# An arginine loop and its neighbouring helices: recognition by a minibinder

An arginine stood on a loop at one end of the site, flanked by a tyrosine and a second arginine, offering both a positive charge and a long hydrocarbon stem to pack against. It belonged to the target, a bacterial cytoplasmic protein or possibly one domain of it. The binder was a helical miniprotein of 63 residues.

Target sequence: MKKIVFLLEEPSMKVLLDNLLPRLLSSLEIDTSEVSFKTIPHEGKQDLEKSIPRKLRAWREPGVRFIIVRDQDGADCIRLKKRLYQLCVDAGRDDSVVRIACNELESWFLGDLGAVAAAYNKPEIARLKNKAKFREPDNLSNAAQELKRLIPRYQKLKGARLIAPYIDYRRNHSNSFLILVEGIVRAIGSWR

Starting binder: NEEEKDKKFVLRLAKYLLKDHAKKSDKKGRKEGRKYLKKLQRAIKNGKNYIKAFKELMKFASQ

Predicted starting complex, target first:
């Protein structure tokens, strides 16, 4: 059995992935006896970056592969991805996958305004999906602020719980989200 | 039109996996990958079980 361990910057990423991963396996007809997932949330980018070398060096289980997920958070995406990948290589795990939420997790929610509309019972929000800024949500410098403008009561963790069940990974406008899904499928397939 | 979304998604994944596999393949392996892609595309076009064709492609690309 193959195991994929996600090291996640924040608990909201865990909520999203715990919802997404079973649906992804089901849609691809992948038997749950063939692969298991573990999602480990962290308390921000500093906590995550300390955890990477510790967990990657210490993990004793054979057949494990790591996926690191962090917000871009205004950084240079190419340099951030290279730096995080180098941490994995230095810890002896050169088959690790690094994925960046551009610019932050809320871009992934804004990439599926149908899901946001359903989560908050506000169908008028779905009609915004064709506005220029929501066709390319990865270009938003402050996606969390944009989402809170649409949904004033939005809170990160509660919002993830409400929105994640409606997220359709096949229709998301966020390229960084689609790249995450592709990386997950690659990690699954590299063992079979 | 949920089936059409599924077909586009599966095809996107297949192309990604074969592109990744091609980086570490010789000419024979790349030719074999194109055969798996054509089989998948035909299954999609003919309305047959394309998930089976995709899973075969995924196993090939993971070697």
């Amino acid at each position: 059995m193959k195991k994929i361990v996600f090291l996640l910057e924040e608990p909201s990423m865990k909520v999203l992935l715990d919802n997404l991963l079973p649906r992804l396996l089901s849609s691809l007809e992948i038997d749950t006896s063939e692969v298991s997932f573990k999602t480990i949330p962290h308390e921000g980018k500093q906590d995550l970056e300390k955890s990477i070398p510790r967990k990657l060096r210490a993990w004793r289980e054979p057949g494990v592969r790591f996926i690191i997920v962090r917000d871009q958070d205004g950084a240079d995406c190419i340099r951030l991805k290279k730096r995080l990948y180098q941490l994995c290589v230095d810890a002896g795990r050169d088959d690790s996958v690094v994925r960046i939420a551009c610019n932050e997790l809320e871009s992934w929610f804004l990439g599926d305004l149908g899901a946001v509309a359903a989560a908050y019972n506000k169908p008028e929000i779905a009609r915004l999906k064709n506005k220029a800024k929501f066709r390319e949500p990865d270009n938003l410098s402050n996606a969390a602020q944009e989402l809170k403008r649409l949904i004033p009561r939005y809170q990160k963790l509660k919002g993830a719980r409400l929105i994640a069940p409606y997220i359709d990974y096949r229709r998301n406008h966020s390229n960084s989200f689609l790249i995450l899904v592709e990386g997950i499928v690659r990690a699954i397939g590299s063992w079979r | 039109n949920e089936e059409e979304k599924d077909k586009k998604f599966v095809l996107r994944l297949a192309k990604y996996l074969l592109k990744d596999h091609a980086k570490k393949s010789d000419k024979k392996g790349r030719k074999e990958g194109r055969k798996y892609l054509k089989k998948l595309q035909r299954a999609i076009k003919n309305g047959k079980n394309y998930i089976k064709a995709f899973k075969e492609l995924m196993k090939f690309a993971s070697q």

All structures and outcomes below came from a structural model, and, however plausible, they remain untested predictions.

The arginine was target R170. Beside its loop lay two target helices, one bearing L24, S27 and L28 and leading into E29 and I30, the other running through L178, E182, V185, R186 and G189. The binder met this surface with its first and third helices. Each variant was made from the best design so far, the incumbent, and compared with it.

## The two binding helices

The first variant combined E2→D and L13→Y in the binder's first helix. E2 had formed a salt bridge with target R170, close to the like charge of D168, while L13 had packed against target E182 and V185. The pair was predicted to bind worse, and the starting design stayed. The model could not place this variant reliably, so its contacts were unknown. Tyrosine may have been too large for its space, or aspartate too short to reach the arginine.

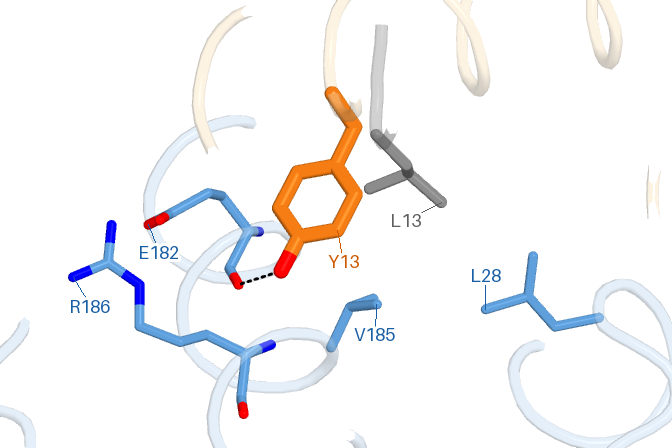
Binder L13→Y near target L28, E182, V185 and R186, with the old side chain in gray, the new one in orange and target residues in blue. The close-ups each come from a single predicted structure, whose polar contacts are dashed; some don't hold up in repeat predictions, and the text doesn't count them.

On the binder's third helix, M58→W replaced a methionine that had touched only target G189. This variant scored above the starting design and became the incumbent. The tryptophan packed against target I30, V185, I188 and G189 and made a hydrogen bond to the backbone of V185, although binder S62 lost touch with target S190. The broad indole probably covered a hydrophobic patch that methionine had left bare, with its ring NH well suited to a backbone carbonyl.

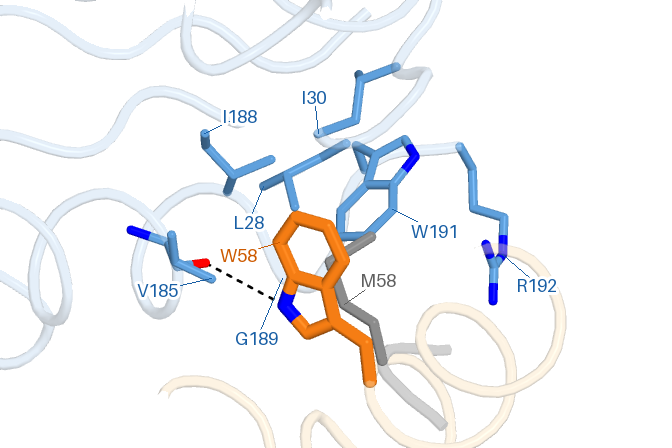
Binder M58→W among target L28, I30, V185, I188, G189, W191 and R192.

## The arginine loop and the backbone around L28

Binder K5 lay against target R170, its positive charge near both that arginine and R171. The mutation K5→L left predicted binding about the same and was not kept. Leucine still packed on R170 and removed the like charge. Perhaps the repulsion had been cheap, since a flexible lysine can turn its tip toward water.

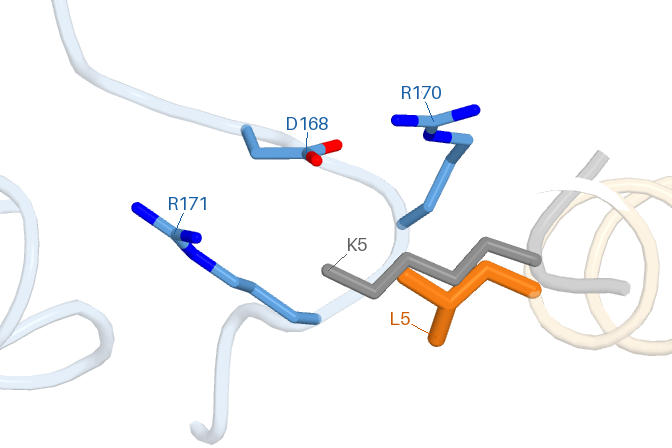
Binder K5→L beside target D168, R170 and R171.

K5→L then appeared together with K55→H, in the third helix, where the lysine had packed on target E29 and hydrogen-bonded to its backbone. This combination was predicted to bind better, and both mutations were carried forward. L5 again rested on R170, while H55 formed a hydrogen bond to the backbone of target L28. Because K5→L alone had made little difference, the histidine was the likelier source of the gain. Its compact ring may have presented a hydrogen-bonding group more firmly than a mobile lysine could.

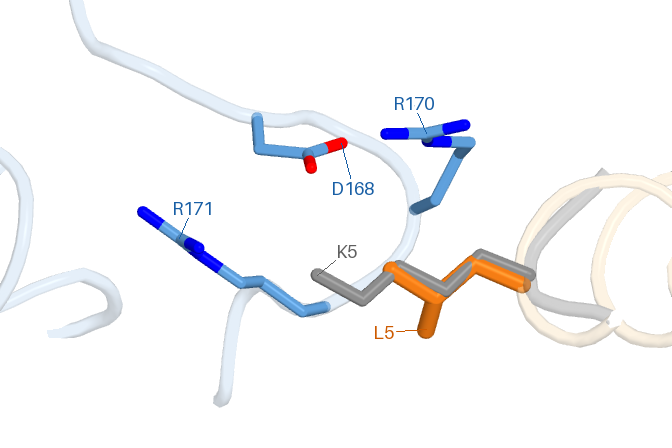
Binder K5→L, one of this variant's two mutations, with target D168, R170 and R171.

## The face around E182 and V185

The next variant carried R12→W and L13→M in the binder's first helix. R12 had packed on target L178 and formed a salt bridge with E182, and L13 had contacted target L28, E182 and V185. The result scored far below the incumbent and was discarded. W12 lay against L178 and E182 without the salt bridge, M13 exchanged L28 for V181, and binder Y16 gained a contact with target I179. A bulky ring in place of a polar partner for E182 could have been costly, as could the lost leucine packing, but the two effects could not be separated.

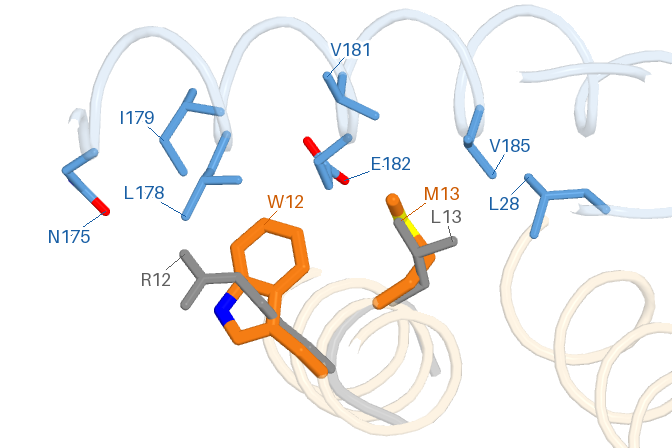
Binder R12→W and L13→M against target L28, N175, L178, I179, V181, E182 and V185.

Another pairing, R12→H with I51→L, altered the same arginine along with a third-helix isoleucine that had packed on target E29. It scored about level with the incumbent, which remained in place. H12 kept the L178 contact and hydrogen-bonded to E182, and L51 still touched E29. A hydrogen bond could apparently stand in for the salt bridge, although opposing effects of the two mutations might also have cancelled.

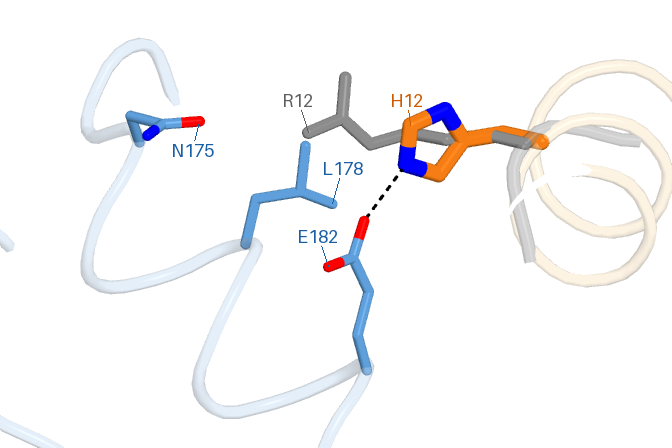
Binder R12→H with target N175, L178 and E182.

L17→R and F54→W changed one residue on each binding helix. Binder L17 had packed against target R186, whereas F54 had only grazed target L28 and V185. Together the mutations were expected to hurt badly, and neither was retained. W54 packed on L28 and V185, and R17 gained a salt bridge with E182 but brought its charge close to R186. Binder D20 lost its salt bridge with R186, L13 moved from V185 toward L178 and V181, and Y16 reached I179. Repulsion or crowding by the larger ring may have disturbed the fit, at a cost the new contacts did not repay.

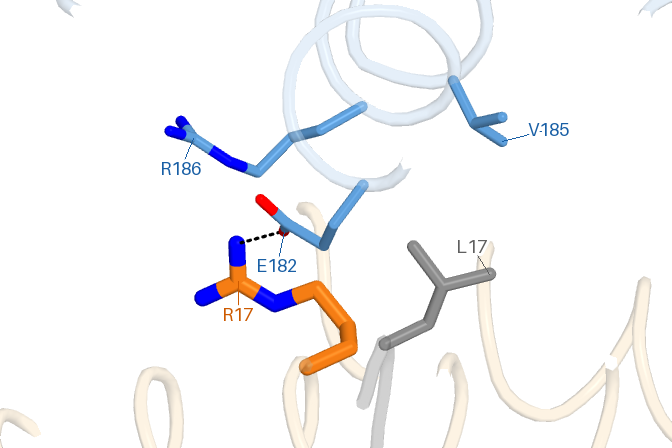
Binder L17→R near target E182, V185 and R186.

## The edges of the interface

At the binder's C terminus, Q63→E altered a loop residue with no lasting contact with the target. Predicted binding was essentially unchanged, and the glutamine stayed. The glutamate found no steady partner either, presumably because the end of the chain was too mobile or exposed.

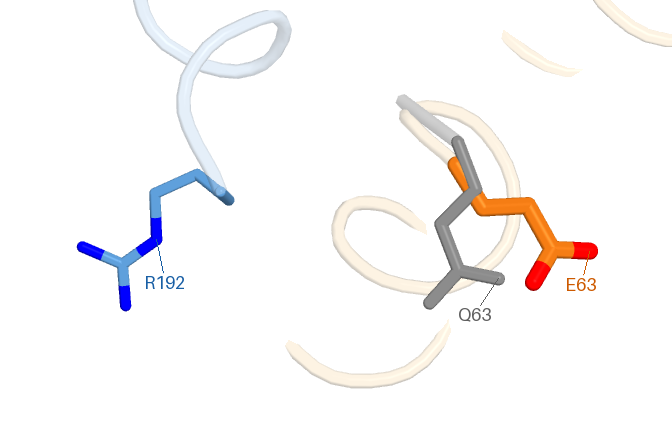
Binder Q63→E and target R192.

Near the other terminus, D6→H replaced a binder aspartate that had formed a salt bridge with target R170. The mutation was expected to help, and it entered the incumbent. The histidine packed on target S27 and hydrogen-bonded to its backbone. An exposed salt bridge is often worth little because water competes for both charges, so a ring that combined packing with a backbone hydrogen bond may have been the better trade.

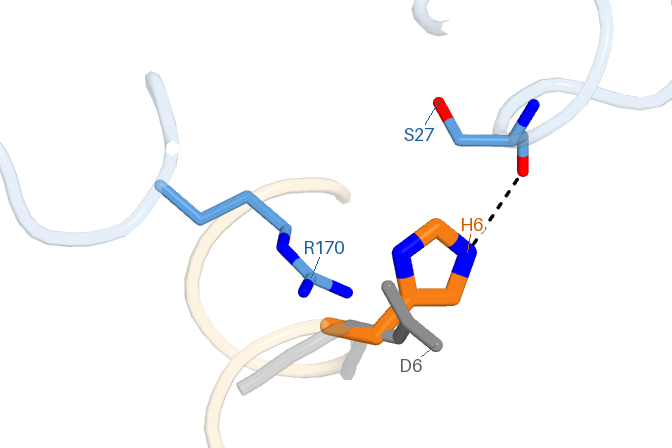
Binder D6→H with target S27 and R170.

One position earlier, binder L5 now merely brushed target D168, R170 and R171. With L5→E, the design scored much like the incumbent, so leucine was retained. The glutamate packed on R171 and formed a salt bridge with it. Binder E2 also gained a backbone hydrogen bond with R170, while R12 lost a hydrogen bond to target N175. Positive, neutral and negative side chains had all made little difference at position 5, suggesting an exposed, tolerant location.

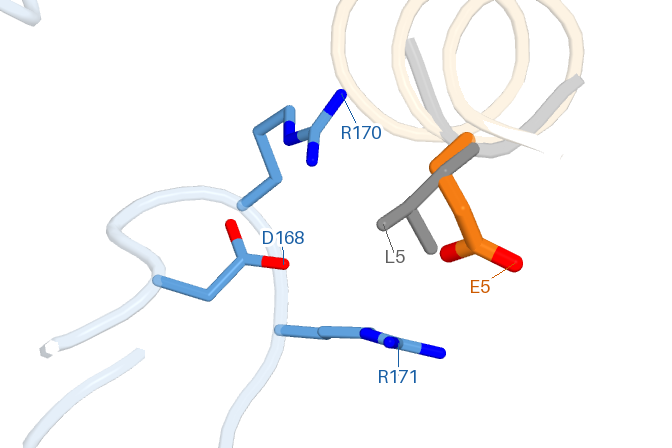
Binder L5→E beside target D168, R170 and R171.

## The first helix, from L24 to R186

Binder F9 sat among target L24, Y169, R170 and V181, and I51 rested on target E29. A variant with F9→L and I51→R was predicted to bind far worse and was dropped. The binder shifted on the target, leaving L9 in contact with Y169 alone, although R51 made a salt bridge with E29. Leucine was probably too small to fill the space the aromatic ring had occupied, but the arginine could also have contributed to the shift.

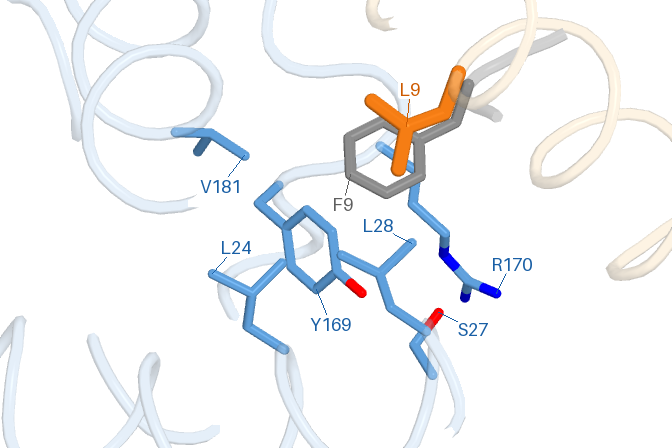
Binder F9→L among target L24, S27, L28, Y169, R170 and V181.

Further along the binder, Y16→K was coupled with E56→R. The tyrosine had hydrogen-bonded to target R99 and packed on E182 and R186; E56, in the third helix, had no persistent target contact. This variant scored below the incumbent and went no further. K16 touched E182, lost the R99 bond and placed a positive charge near R186, while R56 remained unengaged. Elsewhere, binder W58 gained target R192, but F9 lost L24 and R12 lost its bond to N175. Repulsion from R186 was a plausible contributor.

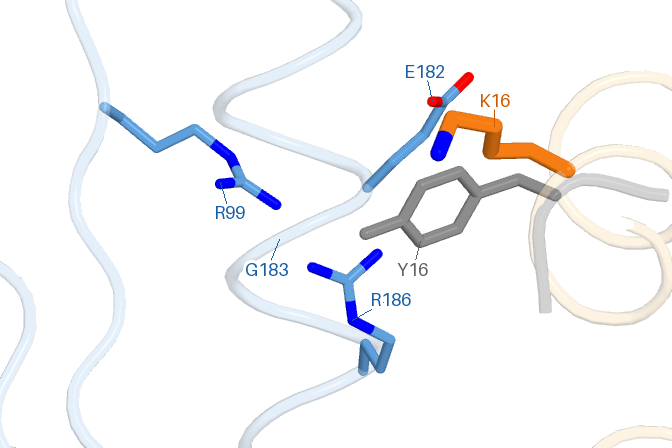
Binder Y16→K with target R99, E182, G183 and R186.

F9→L returned alongside R12→L. Besides the phenylalanine's packing between the target's helices and loop, this changed an arginine that had touched target L178, hydrogen-bonded to N175 and paired with E182. The variant fell far below the incumbent in predicted binding and was set aside. No dependable binding arrangement emerged, so new contacts could not be read. Both variants containing F9→L had fared very poorly, which implicated the lost ring, though that mutation was never tested alone.

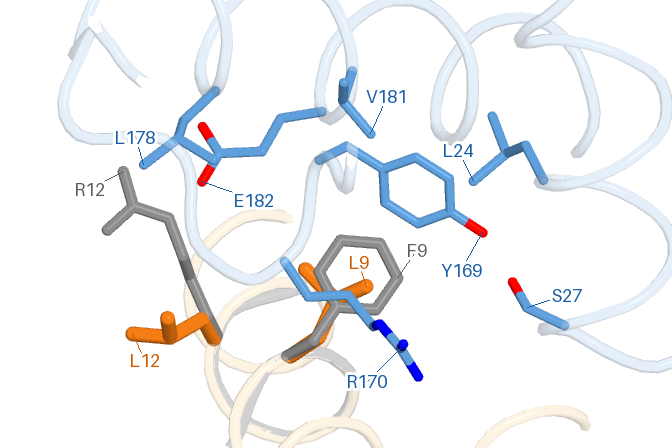
Binder F9→L and R12→L, laid onto the earlier design's pose, with target L24, S27, Y169, R170, L178, V181 and E182.

Y16→R came with S62→N. The binder's tyrosine had contacted target R99, E182 and R186, and its third-helix serine had packed on target G189 and hydrogen-bonded to that backbone. The pair was expected to hurt, leaving the incumbent unchanged. R16 packed on L178 and E182, and N62 touched G189 and S190 without the hydrogen bond. Binder R12 also lost its salt bridge with E182. A second arginine may have unsettled the first, though the loss at position 62 could equally have mattered.

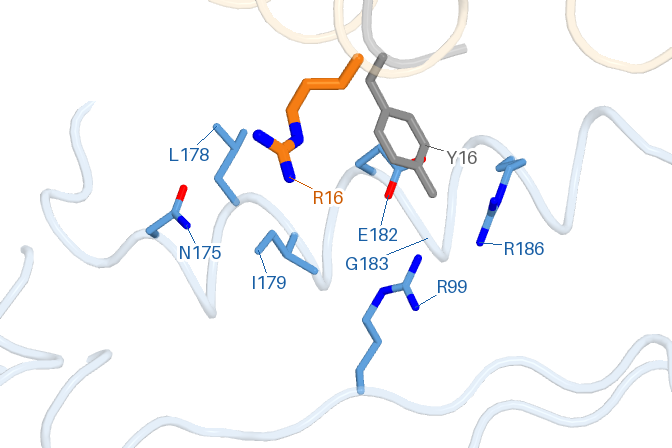
Binder Y16→R near target R99, N175, L178, I179, E182, G183 and R186.

In another variant, Y16→Q joined D20→A. This replaced the same tyrosine and a binder aspartate that had packed on target R186 and formed a salt bridge with it. The design was predicted to bind better and became the incumbent. Q16 packed on target L178, I179 and E182, while A20 made only glancing contact with E182 and R186. Binder L13 gained V181, L17 gained E182 and F54 packed on L28, whereas F9 lost V181 and R12 lost its bonds to N175 and E182. Smaller, uncharged side chains may have let the helix settle more snugly, but neither mutation could be credited alone.

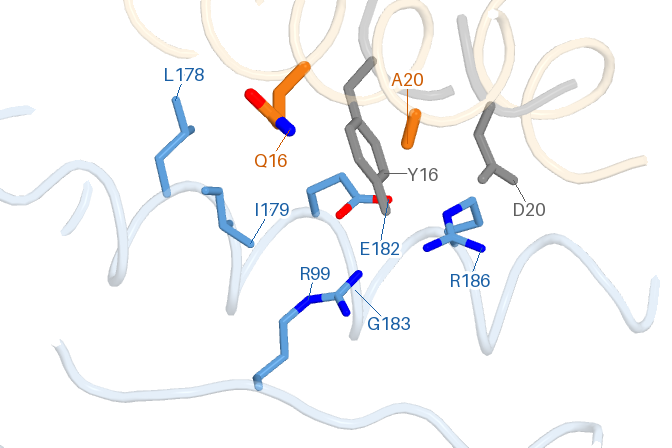
Binder Y16→Q and D20→A with target R99, L178, I179, E182, G183 and R186.

## The interface as a whole

That variant was the best overall, carrying K5→L, D6→H, Y16→Q, D20→A, K55→H and M58→W. It was predicted to bind far better than the starting design, and its interface was modelled with confidence.

Final binder: NEEELHKKFVLRLAKQLLKAHAKKSDKKGRKEGRKYLKKLQRAIKNGKNYIKAFHELWKFASQ

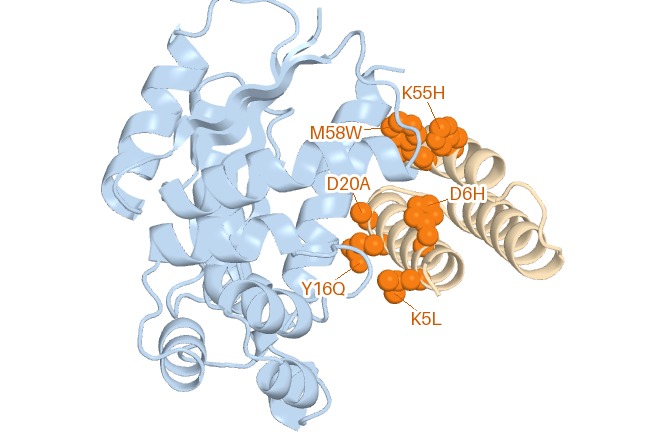
The final complex, with the target in pale blue, the binder in pale orange and side chains that differ from the start as orange spheres.

The predictions favored a hydrophobic centre bordered by hydrogen bonds to the target's backbone. Binder position 58 suited a tryptophan spanning target I30, V185, I188 and G189. Histidine suited position 6, at the backbone of target S27, and probably position 55, at the backbone of L28 and E29. Evidence from paired mutations supported keeping phenylalanine at 9 against target L24, Y169 and R170, leucines at 13 and 17 along the E182 helix, and phenylalanine at 54 against L28. Neutral glutamine at 16 worked well in the model together with alanine at 20, while positions 5 and 63 seemed indifferent to the charges tried.

The predictions argued against a smaller side chain at binder position 9, larger rings at 13 or 54, hydrophobic replacements at 12, and positive charges at 16 or 17 near target R186, although each warning rested on paired mutations. Added salt bridges brought no evident benefit, and some existing ones were given up in designs that scored higher. In the model, this target favored close packing and backbone hydrogen bonds over additional charge pairs.